Mutations in a minibinder against a DUF5678 domain-containing protein

Target, from unclassified Candidatus Altiarchaeales: MESYLNIHEGALKDFREDVKYFIDHKDELTEKYPNNWVGIYHHRVVGVNKDLNTLIGDLAKHGISPGKAVVEYLSTKETIMIL

Starting minibinder, 94 residues: SLEEVIKRLKIAVEYLKSDDPEDIKLAFLMTKNQIYDLFSPKNIKELAKDKKKIKELEKIRKKILKKLRKSDPKKAKEVEKLFEKLDNLLKKNQ

Backbone model:
Amino acid sequence: MESYLNIHEGALKDFREDVKYFIDHKDELTEKYPNNWVGIYHHRVVGVNKDLNTLIGDLAKHGISPGKAVVEYLSTKETIMIL
Amino acid sequence: SLEEVIKRLKIAVEYLKSDDPEDIKLAFLMTKNQIYDLFSPKNIKELAKDKKKIKELEKIRKKILKKLRKSDPKKAKEVEKLFEKLDNLLKKNQ
């Protein structure tokens, strides 16, 4: 009955797969791009920037909606990072 | 588009009804990324002019935070700060 989550899974498949990519590669990405924001789209790093707003703008300029990409901060510290 | 952002936030609300930690994690990340999309100057300007979508986002904010506070208060606090930043950006553009 509550299967509409499964119905919507196809519409969000790419995002869900990119989340898995991020989780699986988080340590590697943090070593490569410490203290940067990263954008992941279709299993690839599509943007890296120290400033979130710059990353968001760059993704949008290249035709990648920031809401469709996985955008996360790669902190070398275990703290709540800025927005 | 603002329509797509709102649609995805509504989907995040539905994922948060689940007790599965993976669904909760997905909904949390979806919520953050939709709010990041709203931070763009284009979306801020469009949203600031659309009182109906602002009200709709306030309803979504309440639903998301209510569910996250029960599941993971730390995640709820992070999302709350993002919505507060959104509110400030909207005020600057009104």

Binder helix 2 covers a hydrophobic patch around target F15 and V19, runs past the target strand bearing V71 and E72, and reaches target L52 and the S65–G67 segment. Binder helix 1 rests against target L12.

All structures and binding changes described here are computational predictions, not experimental observations. Each step mutates the parent, meaning the best design so far.

Step 1 compares Y36R with the parent, and predicted binding favors the parent. Arginine keeps tyrosine's packing against target W37 and L52 and adds backbone hydrogen bonds and a salt bridge to target E72. These may not repay the loss of packing on target V71 and of binder D37's hydrogen bonds to target S65 and G67.

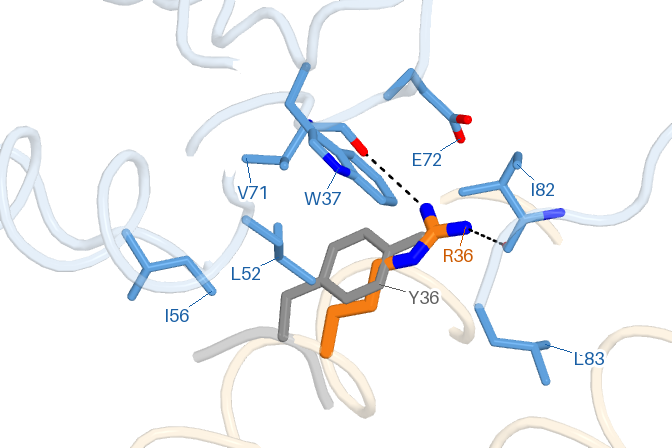
Y36R near target W37, L52, V71 and E72, with the old side chain gray, the new one orange and target residues blue. Each close-up shows one of several predicted models, with close polar atoms joined by dashes; the discussion ignores those that don't recur across predictions.

In step 2, E14Q/Y15S/L29I/D37K is predicted to weaken binding. The variant cannot be placed reliably on the target. D37K removes an acid that hydrogen-bonds to target S65 and G67, and Y15S removes a ring from target L12, but neither effect is isolated.

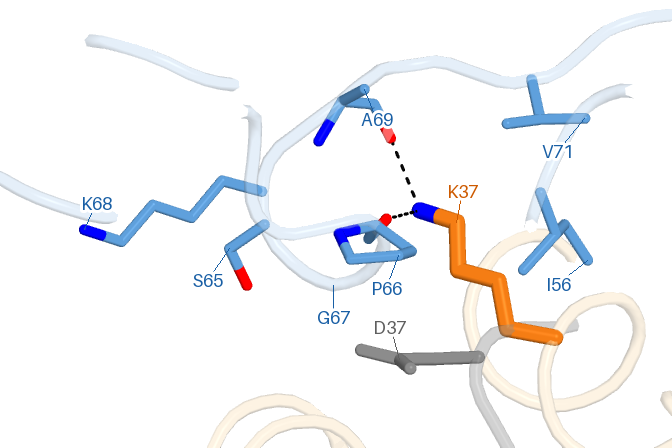
D37K beside target S65, P66, G67 and K68.

With L29Y, step 3, the binder is expected to bind more avidly than the parent. Tyrosine retains leucine's contacts with target F15 and V19, leaves E72 and extends to F22 and I23. The larger ring probably covers this hydrophobic patch more fully, and the variant becomes the parent.

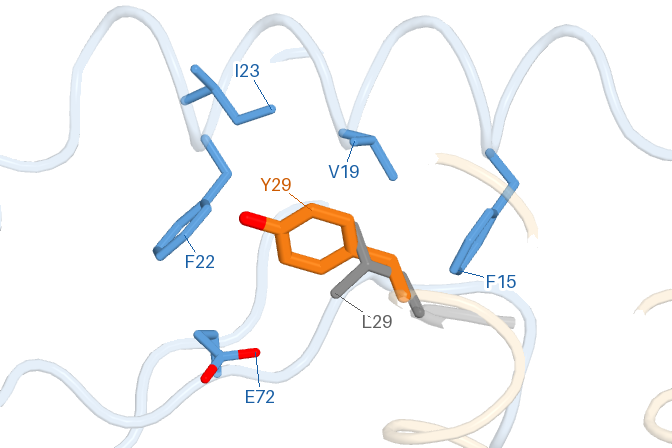
L29Y among target F15, V19, F22 and I23.

Step 4 sets I11Y/N33H/F39L/E78Y against the parent, which has a large predicted advantage. No dependable binding geometry emerges. In the parent, N33 sits against target F15, V70 and V71 and hydrogen-bonds to the V71 backbone. Histidine may crowd that space, although the other mutations could contribute.

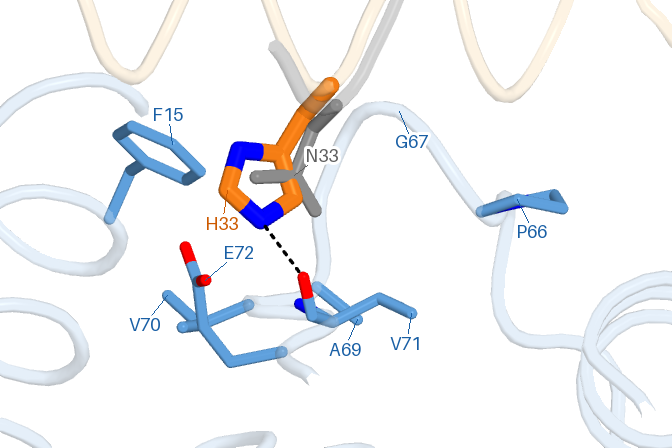
N33H near target F15, V70 and V71.

The prediction for step 5 is that S18E/D37E leaves binding about unchanged. Binder position 18 gives up only a glancing contact with target M1, and either acid at position 37 lies against target P66. The parent is retained.

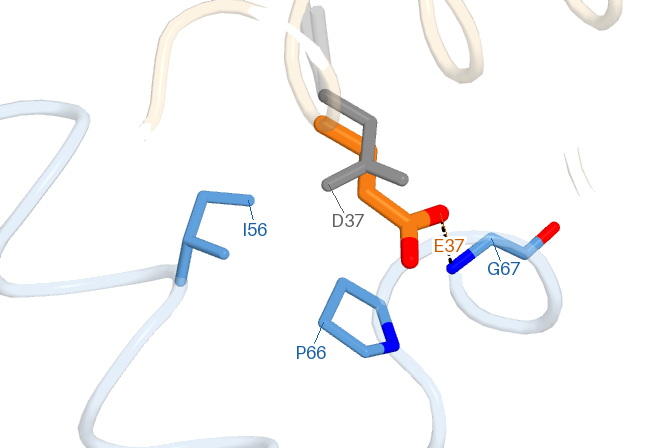
D37E beside target I56, P66 and G67.

The step 6 binder, carrying L26E, is expected to bind less avidly than the parent. Glutamate contacts target F15 and R16 as leucine does, but forms no salt bridge here. An unpaired charge beside an aromatic ring is a plausible cost.

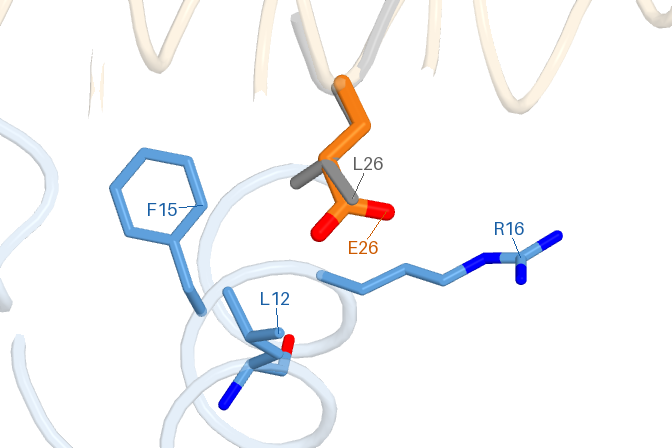
L26E near target L12, F15 and R16.

In step 7, Y36E/K85Q falls far behind the parent in predicted binding. Glutamate keeps contact with target L52 but loses tyrosine's packing on W37 and V71 and its hydrogen bond to E72. Binder position 85 has no stable contact either way, so losing the ring is the likelier cause.

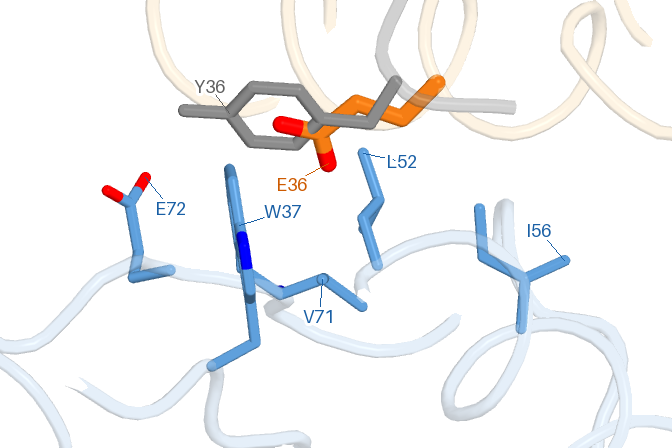
Y36E among target W37, L52, V71 and E72.

Step 8, S18F/Y29R/K32N/Y36W, is predicted to weaken binding sharply and leaves the bound arrangement uncertain. It removes both the binder ring on the target F15 patch and the lysine paired with target E72, while enlarging position 36. Any of these could be responsible.

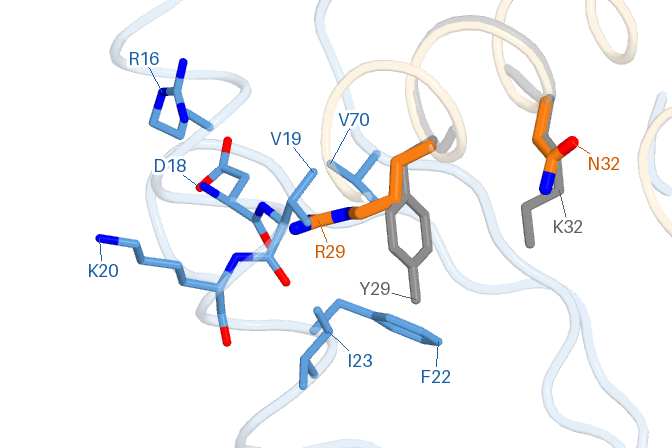
Y29R/K32N overlaid on the parent's pose, near target V19, F22 and I23.

With Y29W/D37E in step 9, modelled binding is tighter than the parent's, and both mutations are carried forward. Tryptophan keeps target F15, V19 and F22 and trades I23 for V70 and E72, while binder E37 stays on target P66. Because D37E makes little difference alongside S18E in step 5, the broader ring is the more plausible contributor.

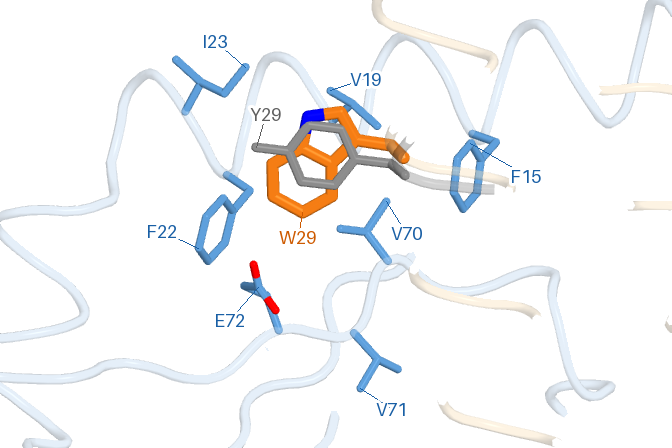
Y29W among target F15, V19, F22, V70 and E72.

Step 10 compares K7S/L26E/W29Y/N33A with the parent, and the predicted advantage goes to the variant, which replaces it. Binder S7 meets target Y4, and Y29 keeps tryptophan's contacts except target V70. Binder A33 gives up the hydrogen bond to target V71 and settles against F15 and G67.

Binder E26 now forms the salt bridge with target R16 that is absent in step 6. The small alanine may let helix 2 seat differently, which could explain that contrast, but no single mutation can be credited.

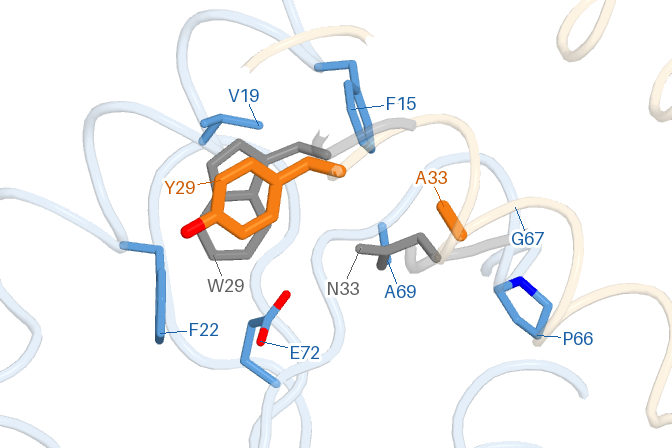
W29Y/N33A near target F15, V19, F22 and G67.

In step 11, K10I/Y15I/K32Y/A33Y is expected to weaken binding greatly. The modelled complex is too uncertain to show new contacts. Tyrosine at binder position 32 cannot form the salt bridge to target E72, and at position 33 it may overfill the space beside target F15 and G67.

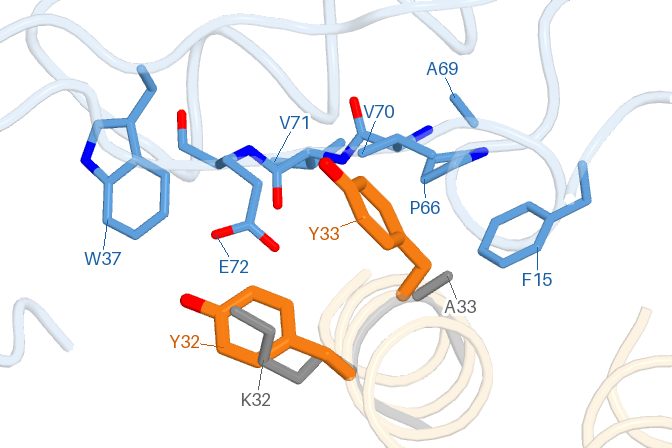
K32Y/A33Y overlaid on the parent's pose, near target F15, V71 and E72.

The binder with R8Y, step 12, is predicted to bind about as avidly as the parent, which is kept. Arginine lies near the like charge of target K68, whereas tyrosine rests on target L12. Any relief may be offset by the loss of binder E26's salt bridge to target R16.

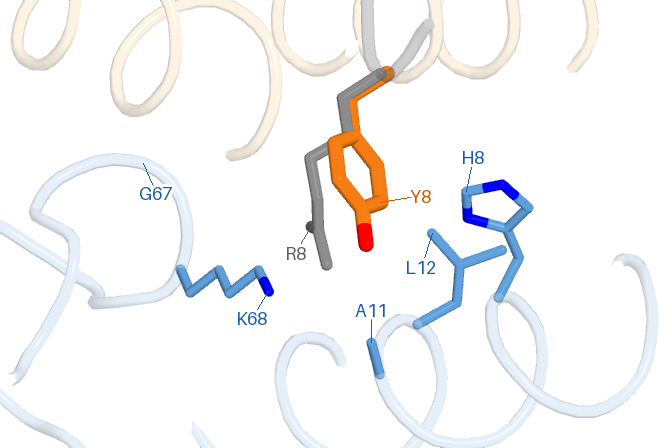
R8Y near target L12 and K68.

Step 13, K85M against the parent, is a predicted tie, and the mutation is not kept. Lysine only grazes target L83 and methionine finds no lasting partner, consistent with a peripheral position.

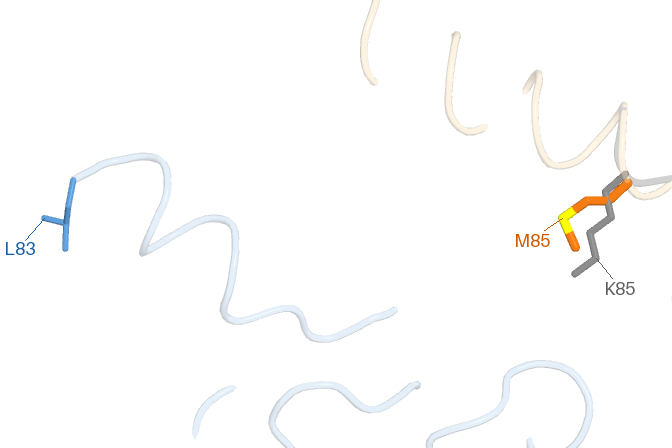
K85M beside target L83.

For step 14, K25H/Y29K/E37D/E78K, the prediction is much weaker binding. Binder K29 forms a salt bridge with target E72 but loses F22, and binder H25 loses target I23. Binder D37 preserves glutamate's hydrogen bonds, and K78 removes an acid near target E72. Reduced hydrophobic coverage appears to outweigh the improved charge pairing.

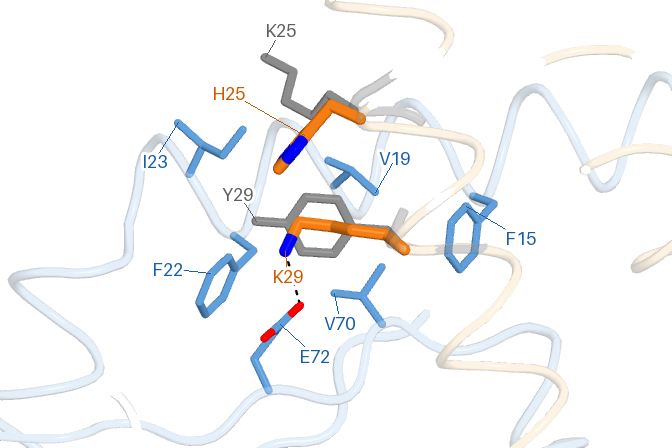
K25H/Y29K near target F15, F22, I23 and E72.

With E37K/E78D in step 15, the binder is expected to bind far less avidly than the parent, and its placement is unresolved. Parent E37 hydrogen-bonds to target S65 and the G67 backbone at the start of a helix, a setting that generally suits acids. Reversing that charge seems a likelier cause than the conservative E78D.

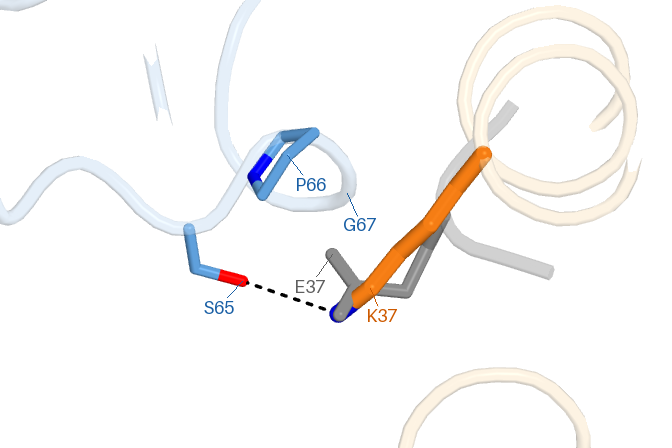
E37K beside target S65, P66 and G67.

In step 16, K77R and the parent are about level in computed binding, so the parent stays. Neither side chain contacts the target consistently. Binder S7 loses target Y4 and binder E26 loses its salt bridge, with no evident cost.

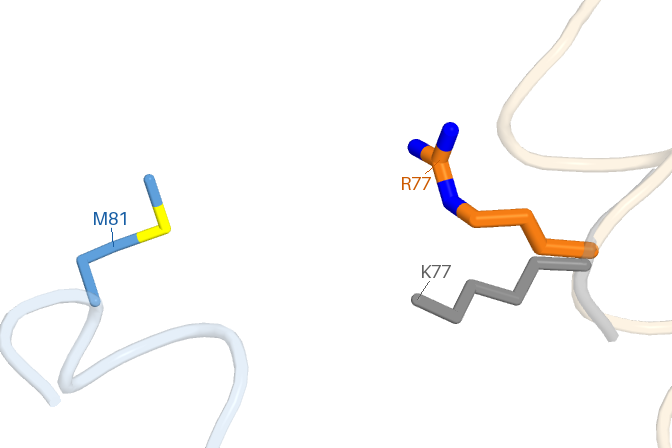
K77R near target M81.

Step 17, Y15I/F39W, is predicted to weaken binding. Tryptophan contacts target L52 and I56 just as phenylalanine does, isoleucine loses a marginal contact with target L12, and binder E26 leaves target F15. These small changes do not clearly explain the result.

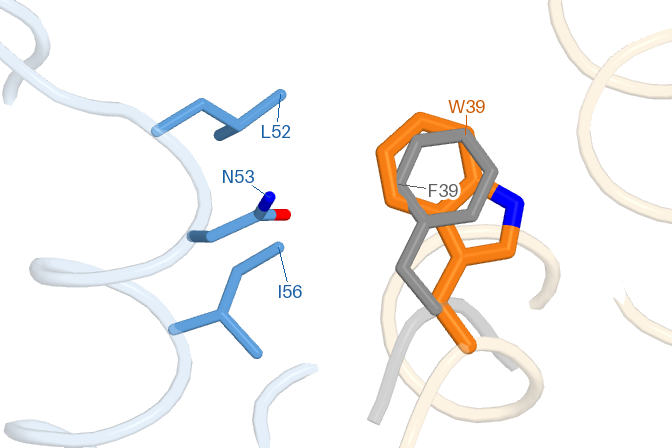
F39W near target L52, N53 and I56.

The best design is that of step 10. It differs from the start by K7S/L26E/L29Y/N33A/D37E and is predicted to bind far better.

Final sequence: SLEEVISRLKIAVEYLKSDDPEDIKEAFYMTKAQIYELFSPKNIKELAKDKKKIKELEKIRKKILKKLRKSDPKKAKEVEKLFEKLDNLLKKNQ

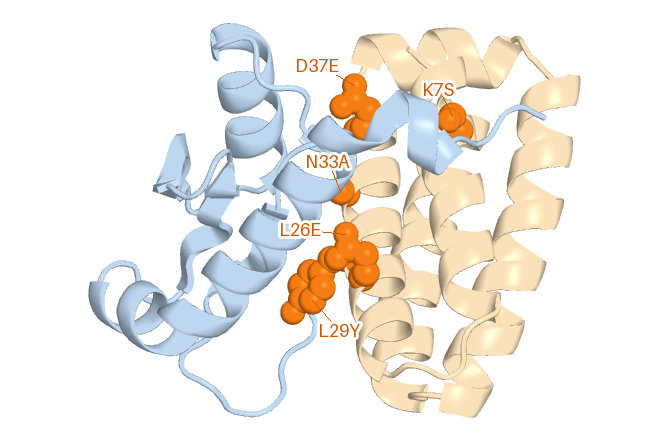
The final complex, with the target pale blue, the binder pale orange and side chains that differ from the start as orange spheres.

The predictions favor an interface carried by binder helix 2. Position 29 suits an aromatic ring spanning target F15, V19 and F22, the only gain isolated by a single mutation. Position 36 suits tyrosine against target L52 and V71, and the best design places phenylalanine at 39 against target L52 and I56. Position 33 appears to need a compact residue such as alanine, and position 37 an acid facing target S65 and G67. Binder K32 pairs with target E72, although its contribution is never tested alone. Position 26 depends on context: leucine is preferred in the direct comparison, yet glutamate paired with target R16 belongs to the best combination. Binder positions 8, 77 and 85 tolerate the substitutions tried singly.

The predictions disfavor variants with charged residues at binder position 29 or 36, rings at 33, or lysine at 37, though most of that evidence comes from combined mutations. In particular, variants that trade an interface ring for a salt bridge to target E72 are predicted to bind less well.